The target is EACC1, an effector-associated constant component from Streptomyces. Its binding site combines an exposed strand with a neighbouring surface of helices and loops.

Target sequence: MEIVIRLDEPERAEEELRSLYTWLLSEPEFRRHVRLSLASSRAPEPGAQGDMIDVLSLVLGTSLNTGALALSIATWRSTRPRQITVTLERSDGRSVTVTATSPQEAQRAVESLLDNDPGDASGATS

Starting minibinder, 66 residues: NETIDVNAMDDRGVRRLYRAALRGVSASSTGIRAFLRRPYLQLLPNVRRIRREREAAAARLGVPPN

A model of the two together, with the target as the first chain:
């Protein structure tokens, strides 16, 4: 099964994807059953100073499923301070999203439940 | 399509994710099943820490934790 992993924040994508790449390959059993590559989704540009890495491509062996990958990614996500959303796009058209809602966004969600008015940022947050 | 939010998870959510991962792994793949135990055991304390941080943030705003 082929999977493409993307992040929702392009300016930090390479840093975070390299971290995820290293994380996934740190386990010998996972390494044996998965092929991983960091890549750019954009075509190479002549004279460009290298491509920006913005995707992690992987092929799961038949012994693994998306749930196993999602567990590993969720664990990795829980170790990162950044609130970057990770999307796994499967070759069959289905997707899995792993996110870490920021404390600030969690605060706004709670405030919406309490007053049902997210209004002016200066006054509404209280 | 499925969404996993590590900041919204509790111990039950972590266990459900682990069991879902096991459901898709062949019973004959004992090495892979043992491998899944490690990220599961790392995820629990992290989810608990994140929940404590979220509860502290909610207390600072004077709202109940989620």
């Amino acid at each position: 099964m082929e999977i493409v992993i993307r992040l929702d924040e392009p300016e930090r994508a390479e840093e975070e994807l390299r971290s995820l790449y290293t994380w996934l390959l740190s386990e010998p059993e996972f390494r044996r059953h998965v092929r991983l590559s960091l890549a750019s989704s954009r075509a190479p540009e002549p004279g460009a100073q290298g491509d920006m890495i913005d995707v992690l491509s992987l092929v799961l062996g038949t012994s693994l499923n998306t749930g196993a990958l999602a567990l590993s990614i969720a664990t990795w996500r829980s170790t990162r301070p950044r609130q970057i959303t990770v999307t796994l796009e499967r070759s069959d058209g289905r997707s899995v999203t792993v996110t870490a809602t920021s404390p600030q966004e969690a605060q706004r969600a709670v405030e919406s439940l309490l007053d049902n008015d997210p209004g002016d940022a200066s006054g509404a947050t209280s | 399509n499925e969404t996993i939010d590590v900041n919204a998870m509790d111990d039950r959510g972590v266990r459900r994710l682990y069991r879902a991962a096991l459901r898709g792994v062949s019973a004959s793949s004992t090495g892979i099943r043992a491998f899944l135990r490690r990220p599961y055991l790392q995820l629990l304390p992290n989810v608990r820490r994140i929940r404590r941080e979220r509860e502290a943030a909610a207390a600072r705003l004077g709202v109940p934790p989620n």

Binder residues 2–6 pair through their backbone with the target strand at S95–T99. The binder's first helix rests against target A68 and L71, and its second runs from target H33 and E27 across to T75 and S78. Below, target residues are marked as such, and all others belong to the binder. The structures and effects on binding are computed judgements from a predictive model, not measurements.

## Variant 1

I32→L has a neutral predicted effect and is not kept. Leucine retains isoleucine's packing against target H33 and S63 and also touches target E29 and L64, suggesting that either hydrophobic shape fits.

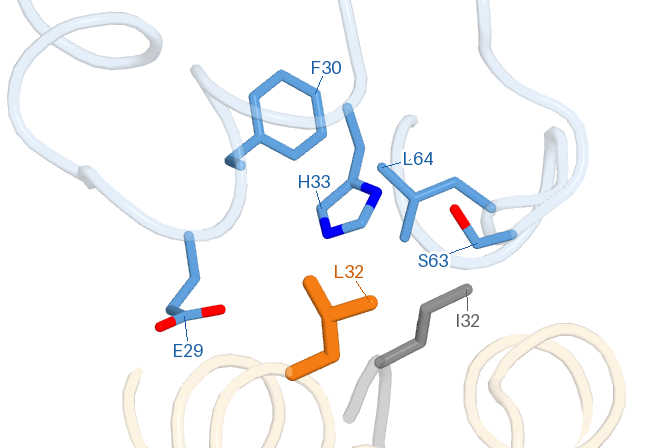
I32→L, with the old side chain gray, the new one orange, and target E29, F30, H33, S63 and L64 blue. Each close-up shows one of several predicted models, with close polar atoms joined by dashes; the text goes by what most predictions agree on, which may be fewer bonds.

## Variant 2

P39→Q makes the binder far more likely to bind, by the model, and this becomes the working design. Glutamine preserves proline's contacts with target L71 and T75, adding packing and a hydrogen bond at target S72. That polar partnership may explain the gain, and removing proline may also ease strain in the second helix.

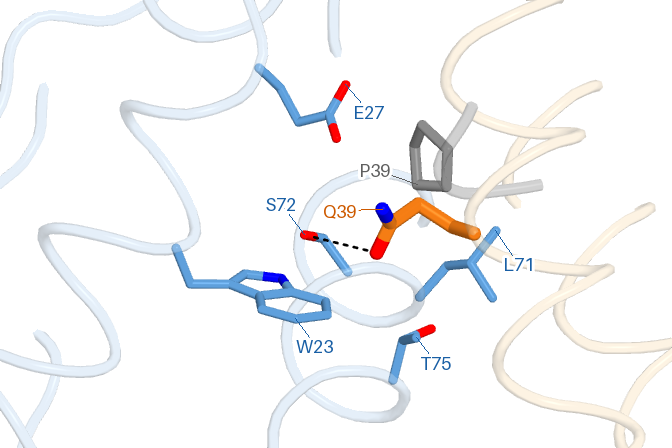
P39→Q beside target L71, S72 and T75.

## Variant 3

The predicted effect of N1→Y is negative, so N1 stays. Asparagine hydrogen-bonds to the backbone and side chain of target S95, which tyrosine only grazes. A compact polar residue seems better suited to this end of the strand.

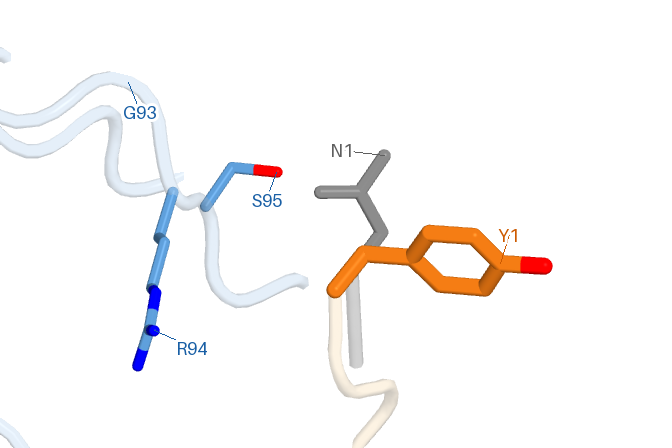
N1→Y near target G93, R94 and S95.

## Variant 4

R38→N leaves predicted binding about the same and is set aside. The shorter, uncharged asparagine gives up the salt bridge to target E27, which apparently contributes little.

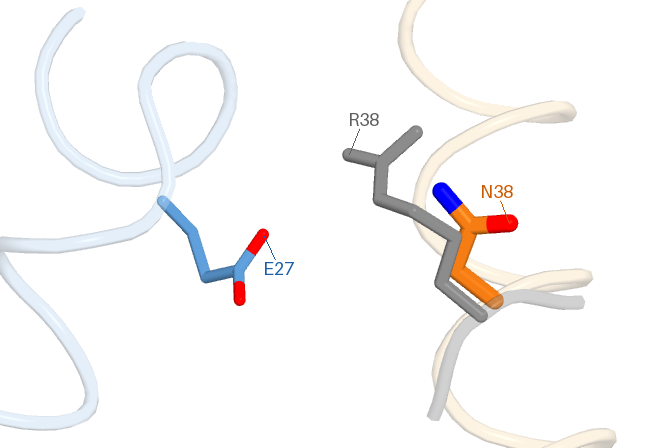
R38→N beside target E27.

## Variant 5

Together, R12→A and Q42→L are neutral in the prediction, and neither is kept. Position 12, in the first helix, has no lasting target contact either way. Leucine at 42 lies against target T75 as glutamine does, so the amide seems dispensable.

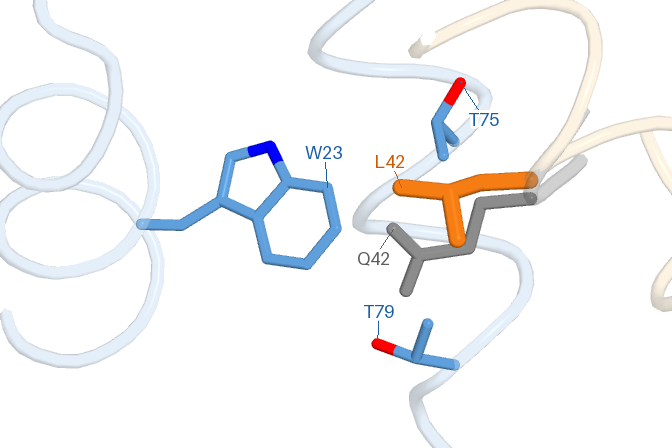
Q42→L with target W23, T75 and T79.

## Variant 6

R16→H with A21→L has a strongly negative predicted effect, and both are dropped. The model cannot place this variant reliably. In the working design, R16 makes no stable target contact, while A21 sits against target A68 and L71 and hydrogen-bonds through its backbone to target N65. Crowding at 21 is plausible, though this pair does not isolate it.

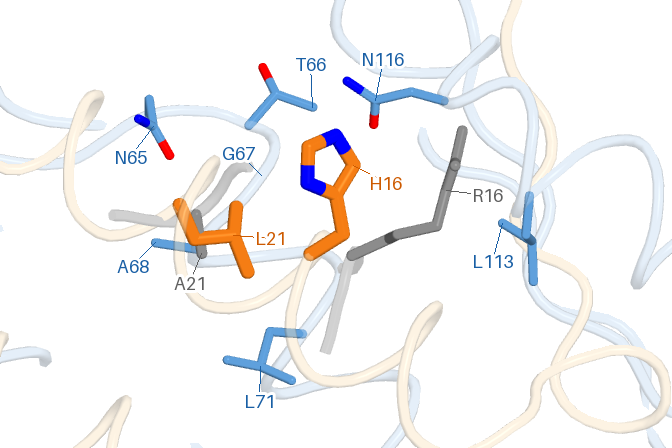
A21→L and R16→H laid onto the earlier pose, with target N65, A68, L71, L113 and N116.

## Variant 7

With F35→M and N66→V, the predicted effect is positive, and both enter the working design. Methionine covers the same target residues as phenylalanine, E27, E29 and F30, perhaps fitting them more flexibly. Valine brings the previously unengaged C-terminus against target A106. Q39 also gains a hydrogen bond to the backbone of target S72 and loses packing against target T75. Neither mutation can take sole credit.

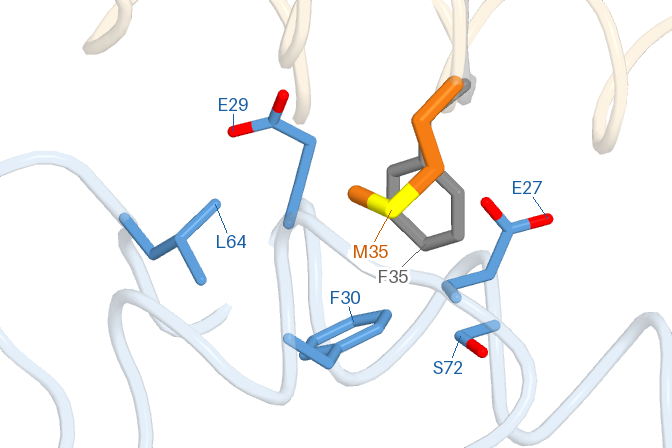
F35→M among target E27, E29 and F30.

## Variant 8

Combining E2→V, N7→D and R15→E makes binding less likely, by the model, and none is retained. V2 keeps the strand pairing and adds packing against target V96, A109 and S112. D7 trades hydrogen bonds to the backbone of target A100 and T101 for a salt bridge with target R77, while position 15 stays off the interface. N1, Q39 and V66 also lose contacts, and the losses may together outweigh the additions.

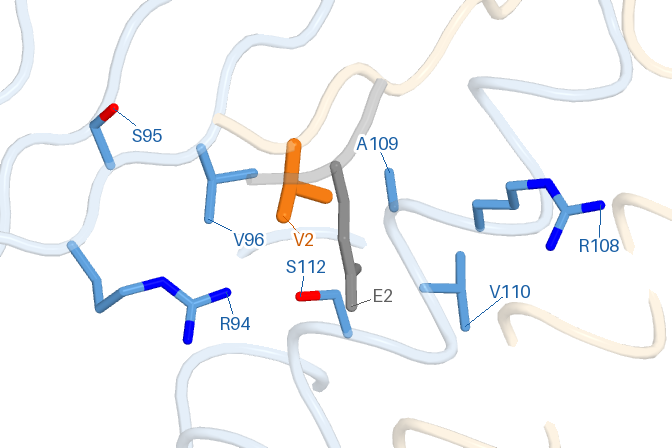
E2→V near target S95, V96, A109 and S112, with the old binder laid onto the new pose.

## Variant 9

L43→Q and V66→L have a large negative predicted effect and are discarded. Glutamine gains a hydrogen bond to target S78 but loses leucine's contact with target A74, while Q39 and N46 lose hydrogen bonds to target T75 and S78, respectively. Residue 66 moves from target A106 to P103. A polar group in the hydrophobic position at 43 is a plausible cause, but is not tested alone.

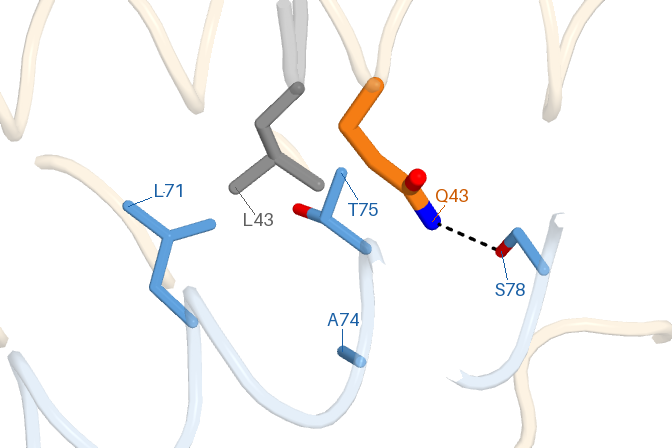
L43→Q facing target L71, A74, T75 and S78.

## Variant 10

A variant carrying I32→L, Q39→P and V63→I is less likely to bind, by the model, so the working design stands. L32 keeps the same partners, and I63 newly reaches target V110. Proline forfeits the hydrogen bonds to target S72, probably the main cost given variant 2.

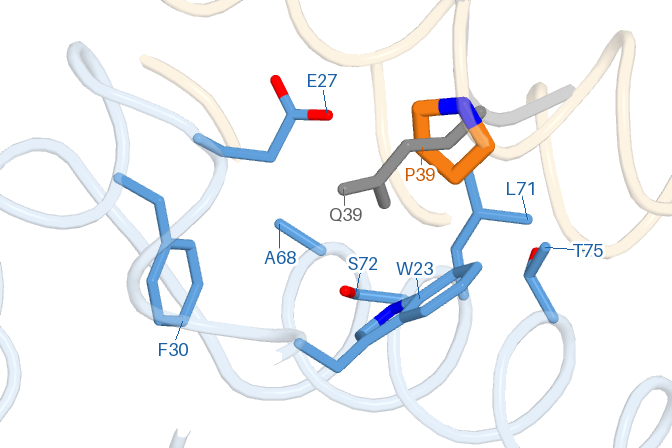
Q39→P beside target L71, S72 and T75.

## Variant 11

S28→A with V66→N makes little predicted difference and is not adopted. Loop position 28 stays out of steady contact, and asparagine at 66 lets go of target A106. That contact seems expendable, pointing to M35 as the likelier source of variant 7's gain.

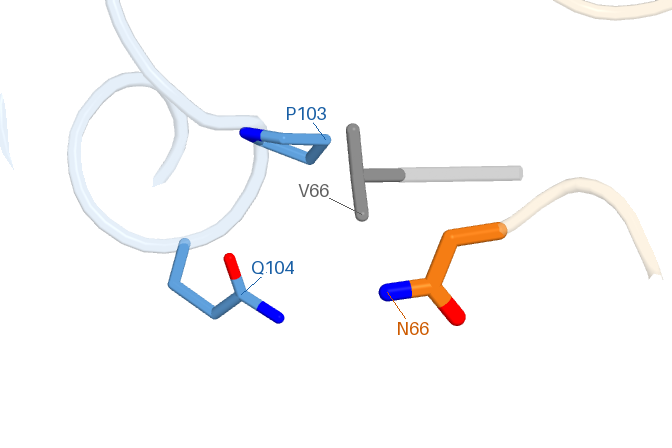
V66→N near target P103 and Q104, with the old binder laid onto the new pose.

## Variant 12

The predicted effect of D10→T is neutral, leaving the working design unchanged. Neither residue at this loop position engages the target consistently, and a new contact between R54 and target P103 brings no evident benefit.

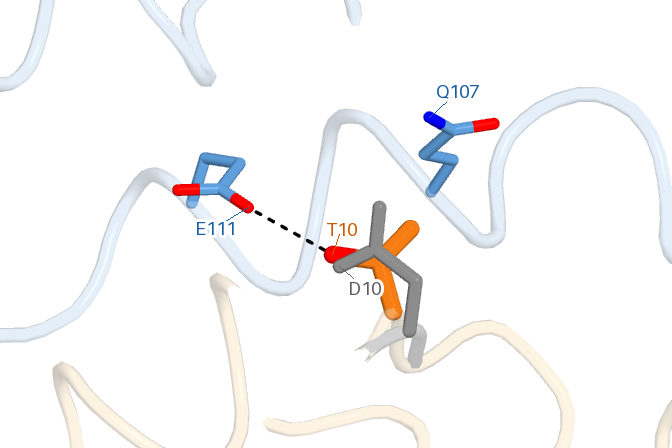
D10→T with target Q107 and E111, the old binder overlaid on the new pose.

## Variant 13

E2→V plus A21→K is far less likely to bind, by the model, and is dropped. No dependable arrangement of the complex emerges. Valine preserves strand pairing in variant 8, so suspicion falls more on the long, charged lysine, which replaces an alanine tucked against target G67, A68 and L71.

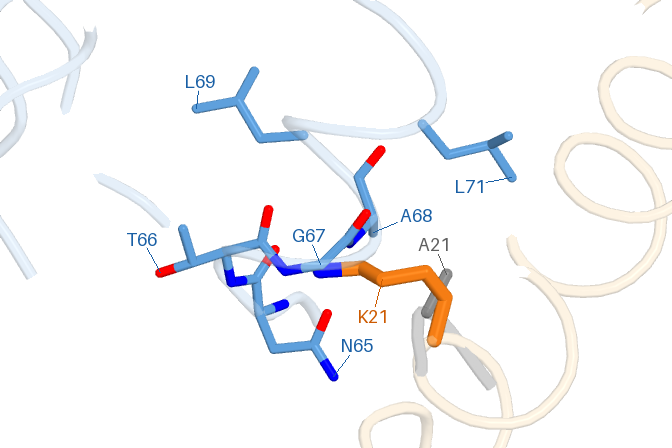
A21→K laid onto the earlier pose, beside target N65, G67, A68 and L71.

## Variant 14

For N7→Y, A21→L and L43→K together, the predicted effect is strongly negative, and none carries forward. The binder's placement is too uncertain to assign new contacts. The original residues all meet the target: N7 at target A100 and T101, A21 around target A68, and L43 at target A74 and T75. Added bulk or charge could disturb any of these.

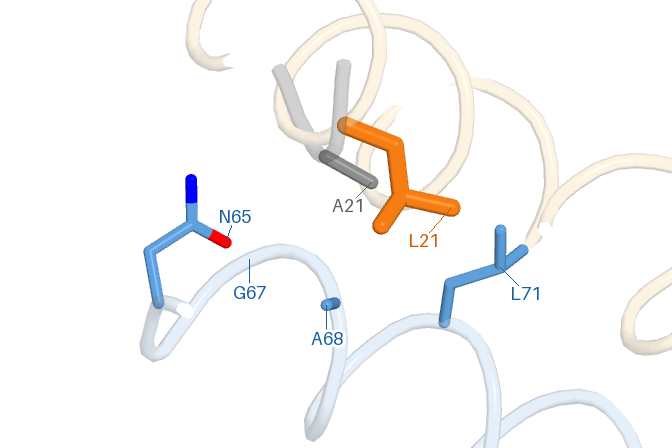
A21→L laid onto the earlier pose, with target N65, G67, A68 and L71.

## Variant 15

A21→L alone makes binding much less likely, by the model, so alanine stays. Leucine still touches target G67 and L71 but loses target A68 and the backbone hydrogen bond to target N65. The binder shifts, and N7 parts from target T101. The helices appear to need a small side chain here, consistent with variants 6, 13 and 14.

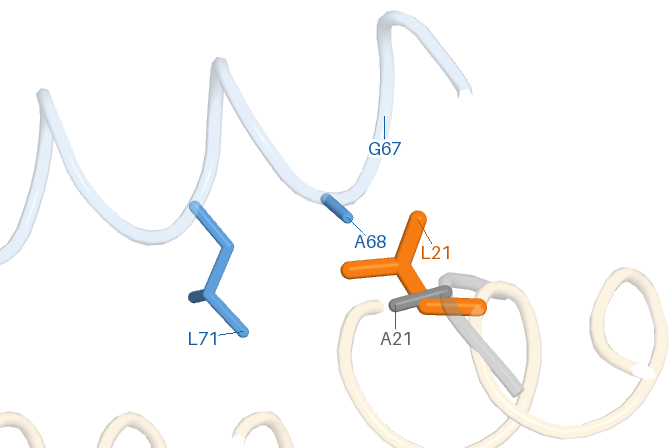
A21→L against target G67, A68 and L71, with the old binder laid onto the new pose.

## Variant 16

Pairing N7→Y with I32→N gives a negative predicted effect, and neither is kept. Tyrosine extends its packing to target S102 and P103 but loses the hydrogen bonds to target A100 and T101. N32 bonds to the backbone of target S63, yet packs only against target L64. Either exchange could account for the decline.

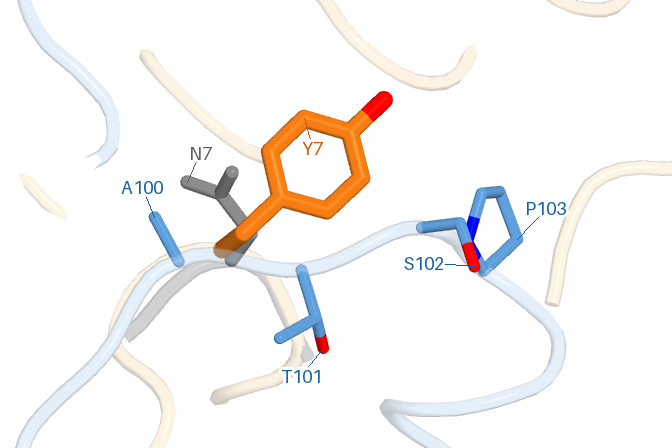
N7→Y along target A100, T101, S102 and P103, the old binder overlaid on the new pose.

## Variant 17

A8→H, D10→T and L36→H make the binder more likely to bind, by the model, and all join the working design. H8 reaches target T101, which alanine does not, while H36 keeps leucine's contact with target A68 but loses target L71. Backbone hydrogen bonding to target N65 passes from A21 to A20 and R23. T10 remains unengaged and is neutral alone, so one or both histidines probably account for the gain.

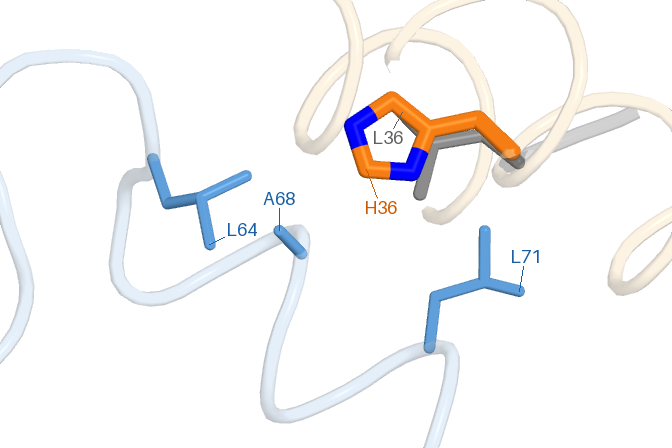
L36→H near target L64, A68 and L71.

## Variant 18

R23→S with Q39→T has a strongly negative predicted effect and is rejected. The model finds no trustworthy placement. In the working design, R23 bonds to target N65 through its backbone, whereas Q39 uses its side chain to reach target S72. Short, branched threonine may miss that partner and suit the helix poorly, though a cost from S23 cannot be excluded.

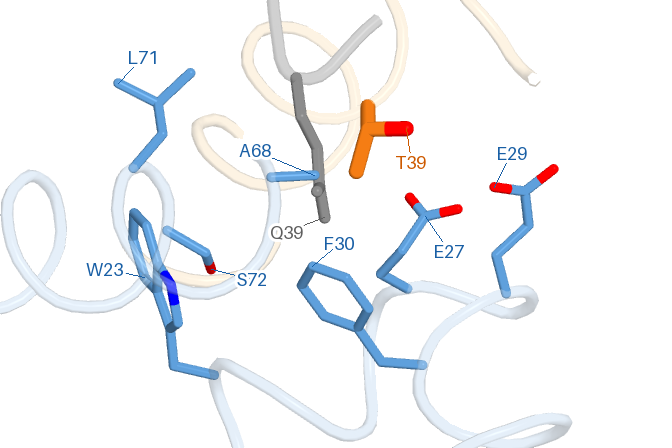
Q39→T laid onto the earlier pose, with target W23, E27, L71 and S72.

## The best design and what the target favors

Variant 17 ranks best overall, carrying A8→H, D10→T, F35→M, L36→H, P39→Q and N66→V. By the model, it is far more likely to bind than the start, and its interface is predicted with confidence.

Final sequence: NETIDVNHMTDRGVRRLYRAALRGVSASSTGIRAMHRRQYLQLLPNVRRIRREREAAAARLGVPPV

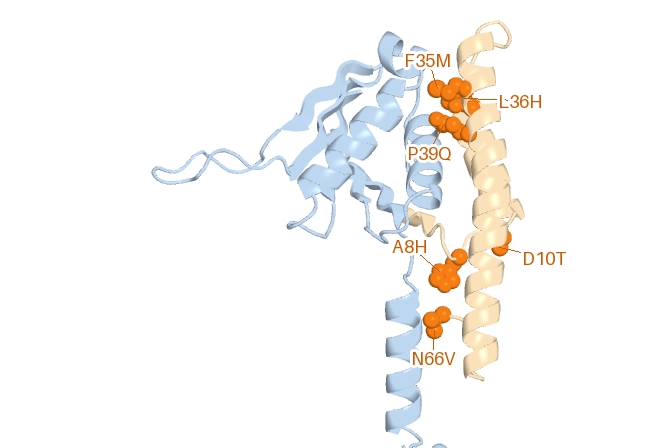
The final complex, with the target pale blue, the binder pale orange and side chains that differ from the start as orange spheres.

The predictions favor a binder that pairs residues 2–6 with target S95–T99 and lays two helices over the adjacent surface. Flanking the strand, compact hydrogen-bonding asparagines are preferred at 1 and probably at 7. The clearest preferences are a small alanine at 21, against target A68 and L71, and glutamine at 39, reaching target S72.

Combined mutations give more tentative support to hydrophobic isoleucine or leucine at 32, methionine at 35, leucine at 43, and histidine at 8, 36 or both. Positions 10, 12, 28, 38 and 42 tolerate the replacements tried. The predictions disfavor bulky residues at 21, proline and possibly threonine at 39, tyrosine at 1, and probably polar or charged side chains at 32 and 43.